Interviewer: Which surface of the target does this binder cover?

Designer: A mostly helical face of a STAS-like domain-containing protein from Dysgonomonas, where hydrophobic and aromatic side chains lie among charged ones. The binder is an antibody Fv. All structures and outcomes here are model predictions, so experiments might show something different.

Interviewer: The target sequence is: MKISNIIKSNLAITYQQGEKVRDRIIKKLYHGKRATVDCGGLICMTTHFLYPITDLVLLYPKEYLEKHIRFTNISKSNADLLRRCIDNTLKLKESDT

The starting design is: VH: QVQLVQSGAEVKKPGSSVKVSCKASGGDLIVFRTSWVRQAPGQGLEWMGWIFPVFGRTNYAQKFQGRVIITADESSNTAYMELNSLKSEDTAVYYCAKTPLGGLRKHKGMFMIGFDIWGQGTMVTVSS VL: DIVLTQTPLSLPVSLGDQASISCRSSQSLLKNNGYNLLHWYLQKPGQSPKLLIYKSSNRASGVPDRFSGSGSGTDFTLKISRVEAEDLGVYFCSQNLSFPQLTFGAGTKLELK

Backbone model:
Amino acid sequence: MKISNIIKSNLAITYQQGEKVRDRIIKKLYHGKRATVDCGGLICMTTHFLYPITDLVLLYPKEYLEKHIRFTNISKSNADLLRRCIDNTLKLKESDT
Amino acid sequence: QVQLVQSGAEVKKPGSSVKVSCKASGGDLIVFRTSWVRQAPGQGLEWMGWIFPVFGRTNYAQKFQGRVIITADESSNTAYMELNSLKSEDTAVYYCAKTPLGGLRKHKGMFMIGFDIWGQGTMVTVSS
Amino acid sequence: DIVLTQTPLSLPVSLGDQASISCRSSQSLLKNNGYNLLHWYLQKPGQSPKLLIYKSSNRASGVPDRFSGSGSGTDFTLKISRVEAEDLGVYFCSQNLSFPQLTFGAGTKLELK
């Protein structure tokens, strides 16, 4: 699944755009499939966009997500941002249990 | 944006069952919680239960445990609430409502826990 | 069960008045993350309820800024700075701190004098 096609933009900046991508990932996982998330063609990616997606760590074991979700064509800076958003979200999971 | 459209009004006899449908459009039913809430004439709101289809989870209010069955069908994008052993006290408008699938956030209050979208309601009348 | 007590049950107003509606919880609704899990709905005559305020003080999309929510723990207030005709109806508070269970207050009817 290509992010720019899902959000119909090369700017991945809003929470609502992130929710669309999250929901597509959830559908793939629900049907027992792996989700390949293609970040190609994106000019920017923000925390507002990423947080709905990284919230999946609140619904699934992190190990499961690591095995079943792959991000492709992602810049080093955006991969680092993704990793930070995951870590921040996991801190919320610990405080809310 | 998501819309919820419910089935039409029903008139039922005591002891029978009713099954109310709630069709989602503009979003996939399986990715959000659908709750059922009823309102007797002139009365307040009463939560009945919810379904979270992505995990196959349901939860029912204690008052309705054993009488209510909440299901979802992905192919029709429709949730259902079945209420069995109807009594006159079950005369009410039945609403479906959704809770967004969201994480917990400390900033900007973006975590939505309330029912953000409601169906139009289905009147169920139980009379002899 | 968490009990929500709304006062008043009926609030007669004139258009342009300020209105204030109270919701008191039998238990604190303040979650460890600093959010109060209390929400407000408006049900206009003949309509389904609509989300007005979530997490005590956050306006839902499209809700005018004349609506404000406040409070923490057990005591919560909904205020309308200038009542308009479209604001008439029944206001409900709800909580989901007891998730997976949810409860509603009995409602406050905002009506013309």
């Amino acid at each position: 699944m290509k992010i720019s096609n899902i959000i119909k933009s090369n700017l991945a900046i809003t929470y609502q755009q992130g929710e669309k991508v999250r929901d597509r990932i959830i559908k793939k996982l629900y049907h027992g499939k792996r989700a390949t998330v293609d970040c190609g063609g994106l000019i920017c990616m923000t925390t507002h966009f990423l947080y709905p997606i990284t919230d999946l760590v609140l619904l699934y074991p992190k190990e499961y997500l690591e095995k079943h979700i792959r991000f492709t064509n992602i810049s080093k800076s955006n991969a680092d941002l993704l990793r930070r958003c995951i870590d921040n979200t996991l801190k919320l999971k610990e405080s809310d249990t | 944006q998501v819309q919820l459209v419910q089935s039409g009004a029903e008139v039922k006899k005591p002891g029978s069952s009713v099954k109310v449908s709630c069709k989602a459009s503009g979003g996939d039913l399986i990715v959000f919680r659908t709750s059922w809430v009823r309102q007797a004439p002139g009365q307040g709101l009463e939560w009945m239960g919810w379904i979270f289809p992505v995990f196959g989870r349901t939860n029912y209010a204690q008052k309705f445990q054993g009488r209510v069955i909440i299901t979802a069908d992905e192919s029709s994008n429709t949730a259902y609430m079945e209420l069995n052993s109807l009594k006159s006290e079950d005369t009410a408008v039945y609403y479906c409502a959704k809770t967004p699938l969201g994480g917990l956030r400390k900033h900007k209050g973006m975590f939505m826990i309330g029912f953000d979208i409601w169906g139009q309601g289905t009147m169920v009348t139980v009379s002899s | 069960d968490i009990v929500l007590t709304q006062t008043p049950l009926s609030l007669p107003v004139s258009l342009g008045d300020q209105a204030s509606i109270s919701c008191r919880s039998s238990q604190s609704l303040l979650k460890n993350n600093g959010y109060n899990l209390l929400h407000w709905y408006l049900q206009k005559p003949g309509q389904s309820p609509k989300l007005l305020i979530y997490k005590s003080s956050n306006r839902a999309s499209g809700v005018p800024d004349r609506f404000s929510g406040s409070g923490s723990g057990t005591d919560f207030t909904l205020k309308i700075s200038r009542v308009e005709a479209e604001d008439l109806g029944v206001y409900f508070c709800s909580q989901n701190l007891s998730f997976p269970q949810l409860t509603f207050g009995a409602g406050t009817k905002l009506e013309l004098k």

Numbering runs sequentially along each chain, not by an antibody scheme. How do the two meet?

Designer: Mainly through the heavy-chain loops. CDR-H1 lies against target Asp23, Ile26, Lys27 and Tyr30, CDR-H2 against Ile26, Leu59 and Tyr60, and CDR-H3 against Arg22, Tyr51, Asp55 and Leu59. Heavy-chain framework Glu74 hydrogen-bonds to target His31, and light-chain Asn33 to target Asp96. This design is the first template, meaning the best so far, against which a trial is judged.

Interviewer: Would heavy-chain V54W with R105V bind better or worse than the template?

Designer: Worse, by prediction. In the template, CDR-H2 Val54 rests on target Ile26, while CDR-H3 Arg105 lies against target Tyr51 and forms a salt bridge with Asp55. Tryptophan adds bulk and valine cannot pair charges, but the variant has no reliable pose to show which matters.

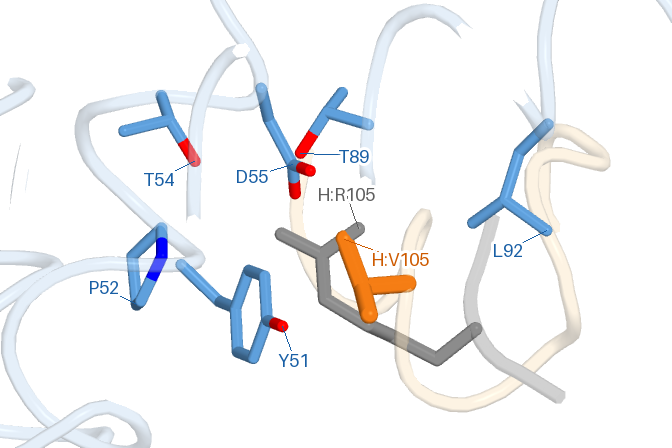
Heavy-chain R105V near target Tyr51, Asp55, Thr89 and Leu92, with the old side chain gray, the new one orange and target residues blue. These views use one predicted model apiece and draw its polar contacts as dashes; the discussion ignores those that don't recur across predictions.

Interviewer: What happens to binding with heavy-chain V54L and L101E?

Designer: It is predicted to get much weaker. CDR-H3 Leu101 normally nestles against target Arg22 and Leu59. Glutamate might suit the arginine, but a charge beside leucine could be costly, and the longer residue 54 might crowd target Ile26. The pose is too uncertain to test either idea.

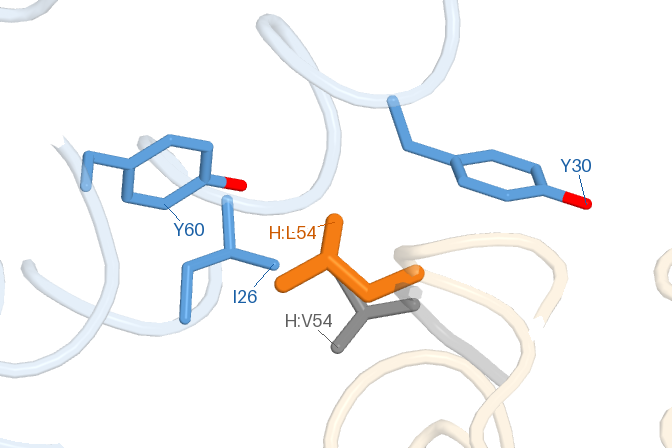
Heavy-chain V54L with target Ile26, Tyr30 and Tyr60.

Interviewer: Do heavy-chain V31L and P53K favour binding or disfavour it?

Designer: They strongly favour it in the model, and both enter the template. In CDR-H1, Leu31 keeps valine's contacts with target Asp23 and Ile26 and also reaches Lys27, which heavy-chain Ile30 lets go. In CDR-H2, Lys53 only grazes target Tyr30, as proline did. Leucine's longer reach along the helix is a plausible reason, though removing proline could also relax the neighbouring loop.

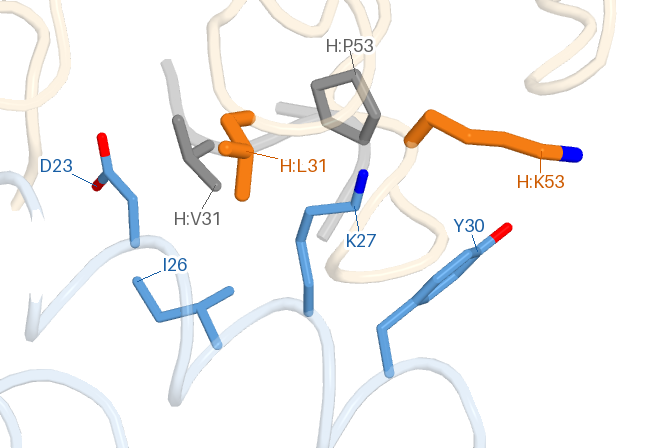
Heavy-chain V31L and P53K with target Asp23, Ile26, Lys27 and Tyr30.

Interviewer: Would heavy-chain L31A with light-chain N32S bind better or worse?

Designer: Far worse, the prediction says, and no dependable pose emerges. Alanine is probably too short to cover target Asp23, Ile26 and Lys27 as Leu31 does. But light-chain Asn32, in CDR-L1, contacts target Thr97 in the template, so its replacement may contribute.

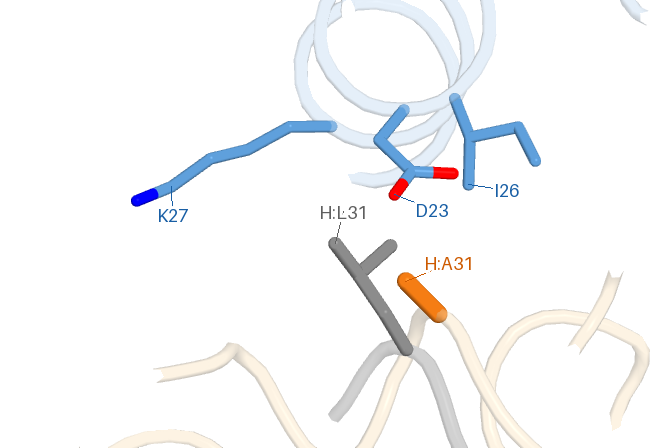
Heavy-chain L31A with target Asp23, Ile26 and Lys27.

Interviewer: What happens if we go with heavy-chain L101S and R105F?

Designer: Predicted binding is roughly unchanged, so the template stays. Ser101 only brushes target Arg22, where leucine sat firmly. Phe105 keeps arginine's contact with target Leu92 but gives up Tyr51, the Asp55 salt bridge and a hydrogen bond to Thr89. The pose shifts, and heavy-chain Lys106 settles against target Tyr15, which may compensate.

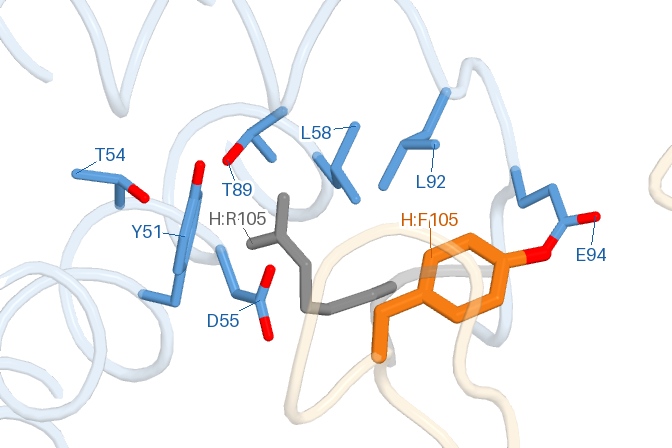
Heavy-chain R105F with target residues including Tyr51, Asp55, Thr89 and Leu92.

Interviewer: Do heavy-chain K53W and light-chain N33T favour binding?

Designer: The model says they disfavour it. Trp53 merely skims target Tyr30, like lysine, so its large ring buys little. Light-chain Thr33 meets target Ser95, where asparagine had no lasting contact. Heavy-chain Ile30 regains target Lys27 and Phe52 gains Leu59, but heavy-chain Leu31 loses Lys27 and Val54 loses Tyr30. The losses may outweigh the gains.

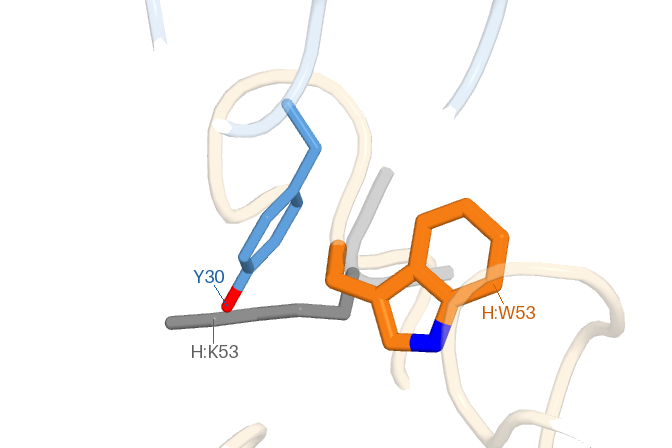
Heavy-chain K53W beside target Tyr30, with the old binder laid onto the new pose.

Interviewer: Would the heavy-chain L104G variant bind better or worse?

Designer: Neither; it is predicted to be about the same and is not kept. This CDR-H3 leucine rests on target Leu59, whereas glycine makes a backbone hydrogen bond to Asp55. Meanwhile heavy-chain Arg105 loses its bonds to target Asp55 and Thr89. It looks like an even trade.

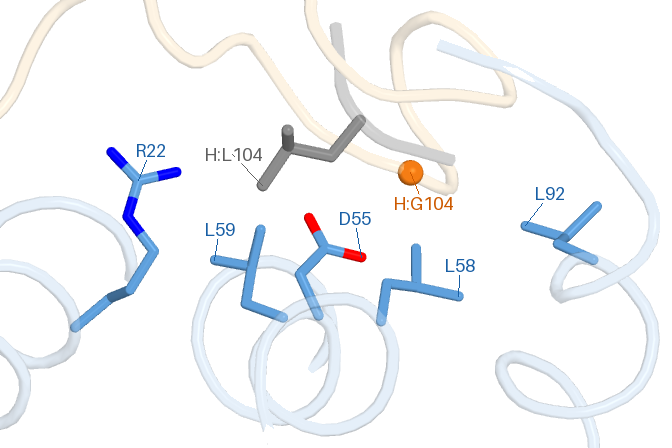
Heavy-chain L104G with target Arg22, Asp55, Leu58, Leu59 and Leu92.

Interviewer: What happens with heavy-chain L31V and L101P?

Designer: Modelled binding gets much weaker. Val31 still meets target Asp23 and Ile26 but falls short of Lys27. Pro101 exchanges leucine's packing against target Arg22 for a backbone hydrogen bond to it. The result fits a preference for leucine at 31, although proline could also be constraining CDR-H3.

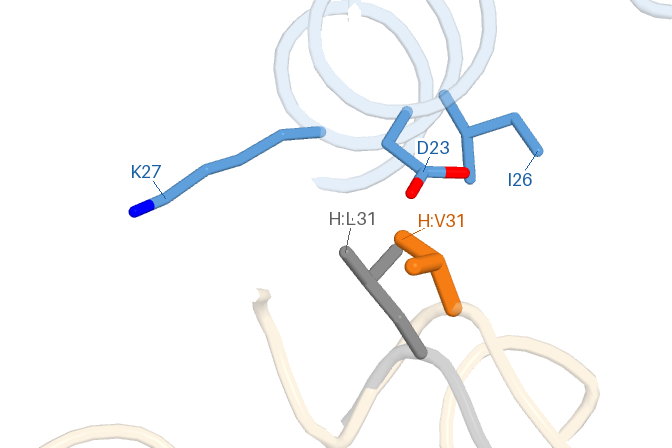
Heavy-chain L31V with target Asp23, Ile26 and Lys27.

Interviewer: Do heavy-chain D28I and F55L favour binding or disfavour it?

Designer: They are predicted to disfavour it. In CDR-H1, Ile28 still touches target Lys27 but cannot form aspartate's salt bridge. In CDR-H2, Leu55 holds target Tyr60 but loses Leu59, which phenylalanine also covered. Heavy-chain Leu31 slips off Lys27 too. Either the missing charge or the missing ring could be responsible.

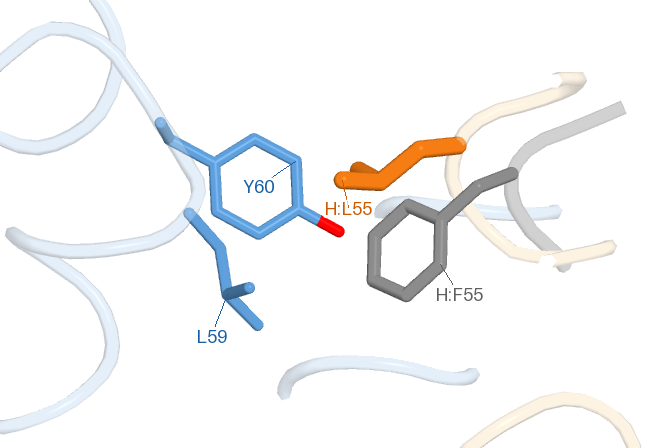
Heavy-chain F55L with target Leu59 and Tyr60.

Interviewer: Would heavy-chain F55W with R105D bind better or worse?

Designer: Better in the prediction, and both join the template. Trp55 leaves target Tyr60 but stays against Leu59 and hydrogen-bonds to its backbone, something phenylalanine's ring cannot do. Asp105 abandons arginine's partners, including target Asp55, and only grazes Tyr15.

The pose shifts. Heavy-chain Phe52 gains target Leu59, Lys53 settles on Tyr30, and Val54 moves from Ile26 and Tyr30 to Tyr60, while Leu31 loses Lys27. A better-seated CDR-H2 may explain the gain, but neither substitution is tested alone.

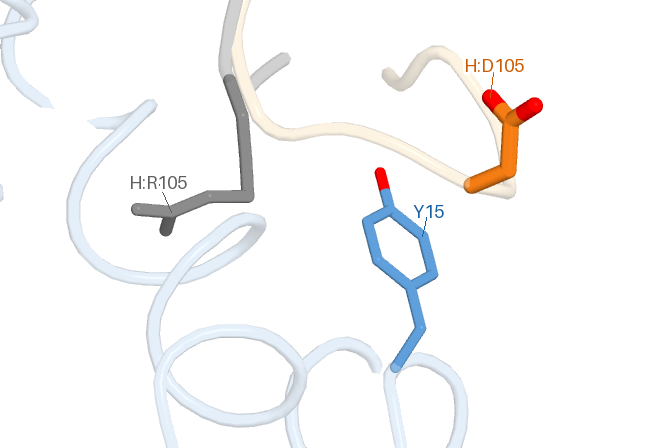
Heavy-chain R105D near target Tyr15, with the old binder laid onto the new pose.

Interviewer: What happens if we go with heavy-chain D28G and G109R?

Designer: Predicted binding falls sharply, and the binder adopts a different pose. Gly28 replaces the salt bridge to target Lys27 with a hydrogen bond between its backbone and Tyr30's. In CDR-H3, Gly109 sat lightly against target Asp55 and Leu58, while arginine finds no stable partner. There may be no room for a long side chain there, though the lost charge pair could matter as much.

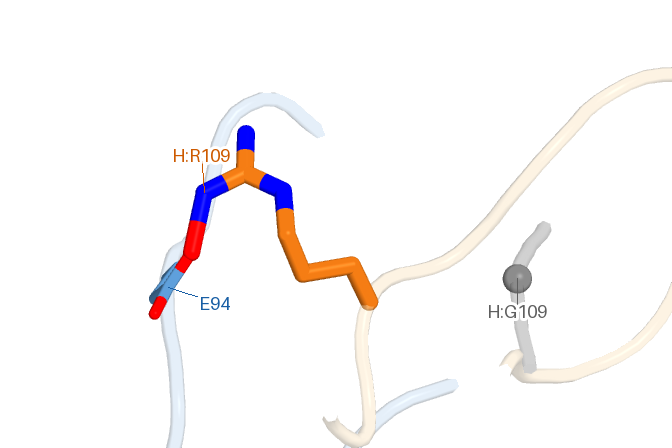
Heavy-chain G109R and target Glu94, with the old binder laid onto the new pose.

Interviewer: Does light-chain N32Y favour binding or disfavour it?

Designer: Neither, the model suggests, so it is left out. Asparagine's hydrogen bond to target Ser95 gives way to glancing contacts with Lys91, Leu92, Lys93 and Ser95. Broad, loose contact seems worth about as much as the polar bond.

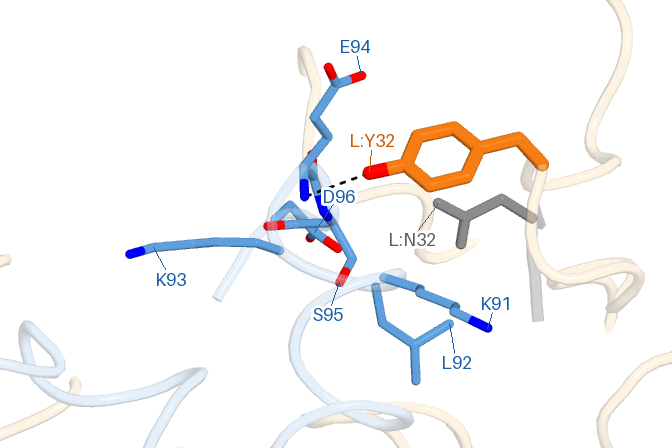
Light-chain N32Y beside the target stretch from Lys91 to Asp96.

Interviewer: Would heavy-chain L104G bind better or worse on the present template?

Designer: Better, as computed, and it is carried forward. Leu104 now only skims target Tyr15 and Gln16, so there is little packing to surrender, and glycine makes a backbone hydrogen bond to Tyr15. Heavy-chain Leu31 regains target Lys27, although heavy-chain His107 leaves Tyr51. The same substitution was neutral earlier, probably because it then cost the Leu59 contact and Arg105's bonds.

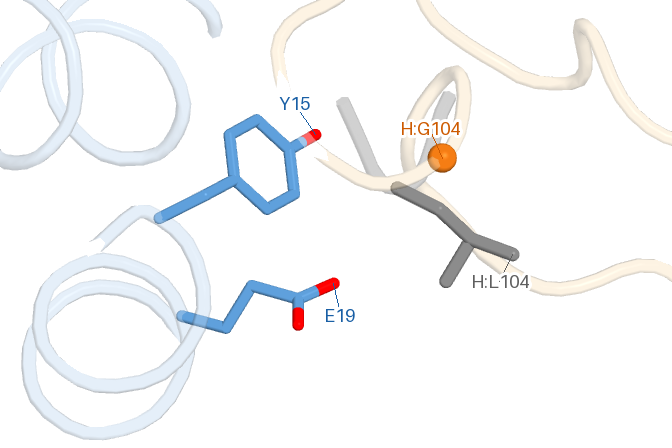
Heavy-chain L104G with target Tyr15 and Glu19.

Interviewer: What happens with heavy-chain G104P and D105N?

Designer: Binding is expected to weaken. Pro104 stays near target Tyr15 but loses the backbone hydrogen bond; proline has no amide hydrogen and restricts the loop's shape. Asn105 brushes target Tyr15 and His48, where aspartate brushed Tyr15 and Gln16. Proline is the likelier cause, though the removed charge may count.

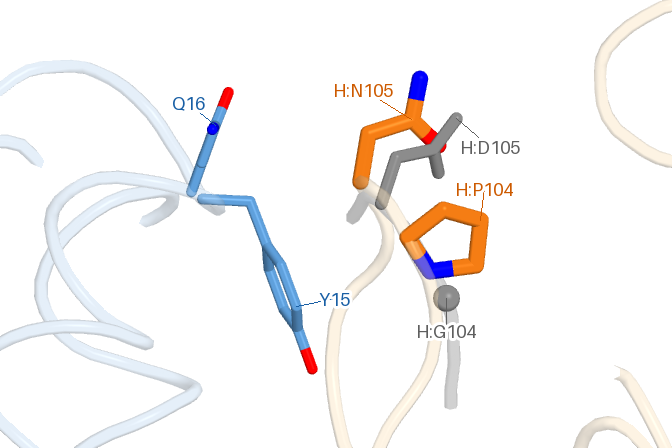
Heavy-chain G104P and D105N with target Tyr15 and Gln16.

Interviewer: Do heavy-chain L101F and G102R favour binding or disfavour it?

Designer: They strongly disfavour it in the prediction. Phe101 leaves target Arg22 for Asp55, Leu58 and Leu59. Arg102 just reaches target Asp55, whereas glycine lay lightly by Tyr15 and Arg22. The pose shifts: heavy-chain Gly109 loses a backbone hydrogen bond to target Asp55, and heavy-chain Ile30 and Leu31 lose Lys27, although Asp28 moves against it. The added bulk in CDR-H3 seems to displace contacts elsewhere.

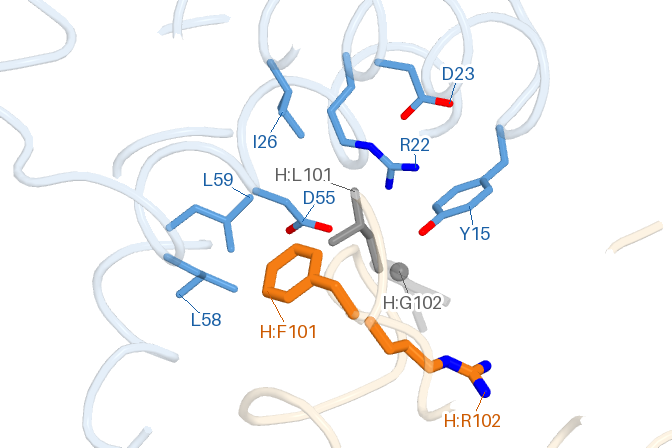
Heavy-chain L101F and G102R with target residues including Tyr15, Arg22, Asp55, Leu58 and Leu59.

Interviewer: Which design comes out best overall?

Designer: The one carrying heavy-chain V31L, P53K, F55W, L104G and R105D, with the light chain unchanged. It is predicted to bind far better than the start, with a confidently modelled interface.

Its sequence is: VH: QVQLVQSGAEVKKPGSSVKVSCKASGGDLILFRTSWVRQAPGQGLEWMGWIFKVWGRTNYAQKFQGRVIITADESSNTAYMELNSLKSEDTAVYYCAKTPLGGGDKHKGMFMIGFDIWGQGTMVTVSS VL: DIVLTQTPLSLPVSLGDQASISCRSSQSLLKNNGYNLLHWYLQKPGQSPKLLIYKSSNRASGVPDRFSGSGSGTDFTLKISRVEAEDLGVYFCSQNLSFPQLTFGAGTKLELK

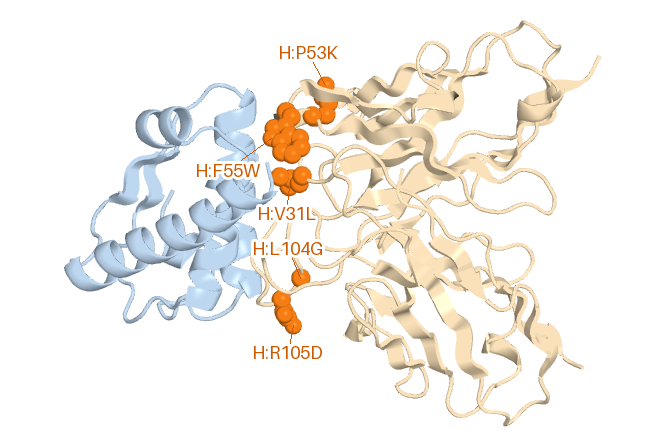
The whole final complex, with the target pale blue, the binder pale orange and side chains that differ from the start as orange spheres.

Interviewer: So what does this target want from a binder?

Designer: The predictions favour hydrophobic cover along the target helix from Asp23 to Tyr30, supplied by heavy-chain Ile30 and Leu31, with heavy-chain Asp28 pairing with target Lys27. Around target Leu59 they favour aromatics, heavy-chain Phe52 and the hydrogen-bonding Trp55, with a compact Val54 against target Tyr60.

In CDR-H3 they favour glycines, whose backbones bond to target Tyr15 from heavy-chain positions 103 and 104, and to Asp55 from 109. Heavy-chain Leu101 covers target Arg22, Lys108 covers Tyr51 and Leu92, and Met110 covers Asp55, Leu58 and Leu59. Heavy-chain Glu74 with target His31 and light-chain Lys31 with target Asp96 add polar anchors, while the original Arg105 salt bridge appears dispensable.

The predictions argue against shortening heavy-chain residue 31, removing the acid at 28, enlarging 54, putting proline at 101 or 104, or putting arginine at 102 or 109. Those warnings all come from paired substitutions, so each individual one remains an inference.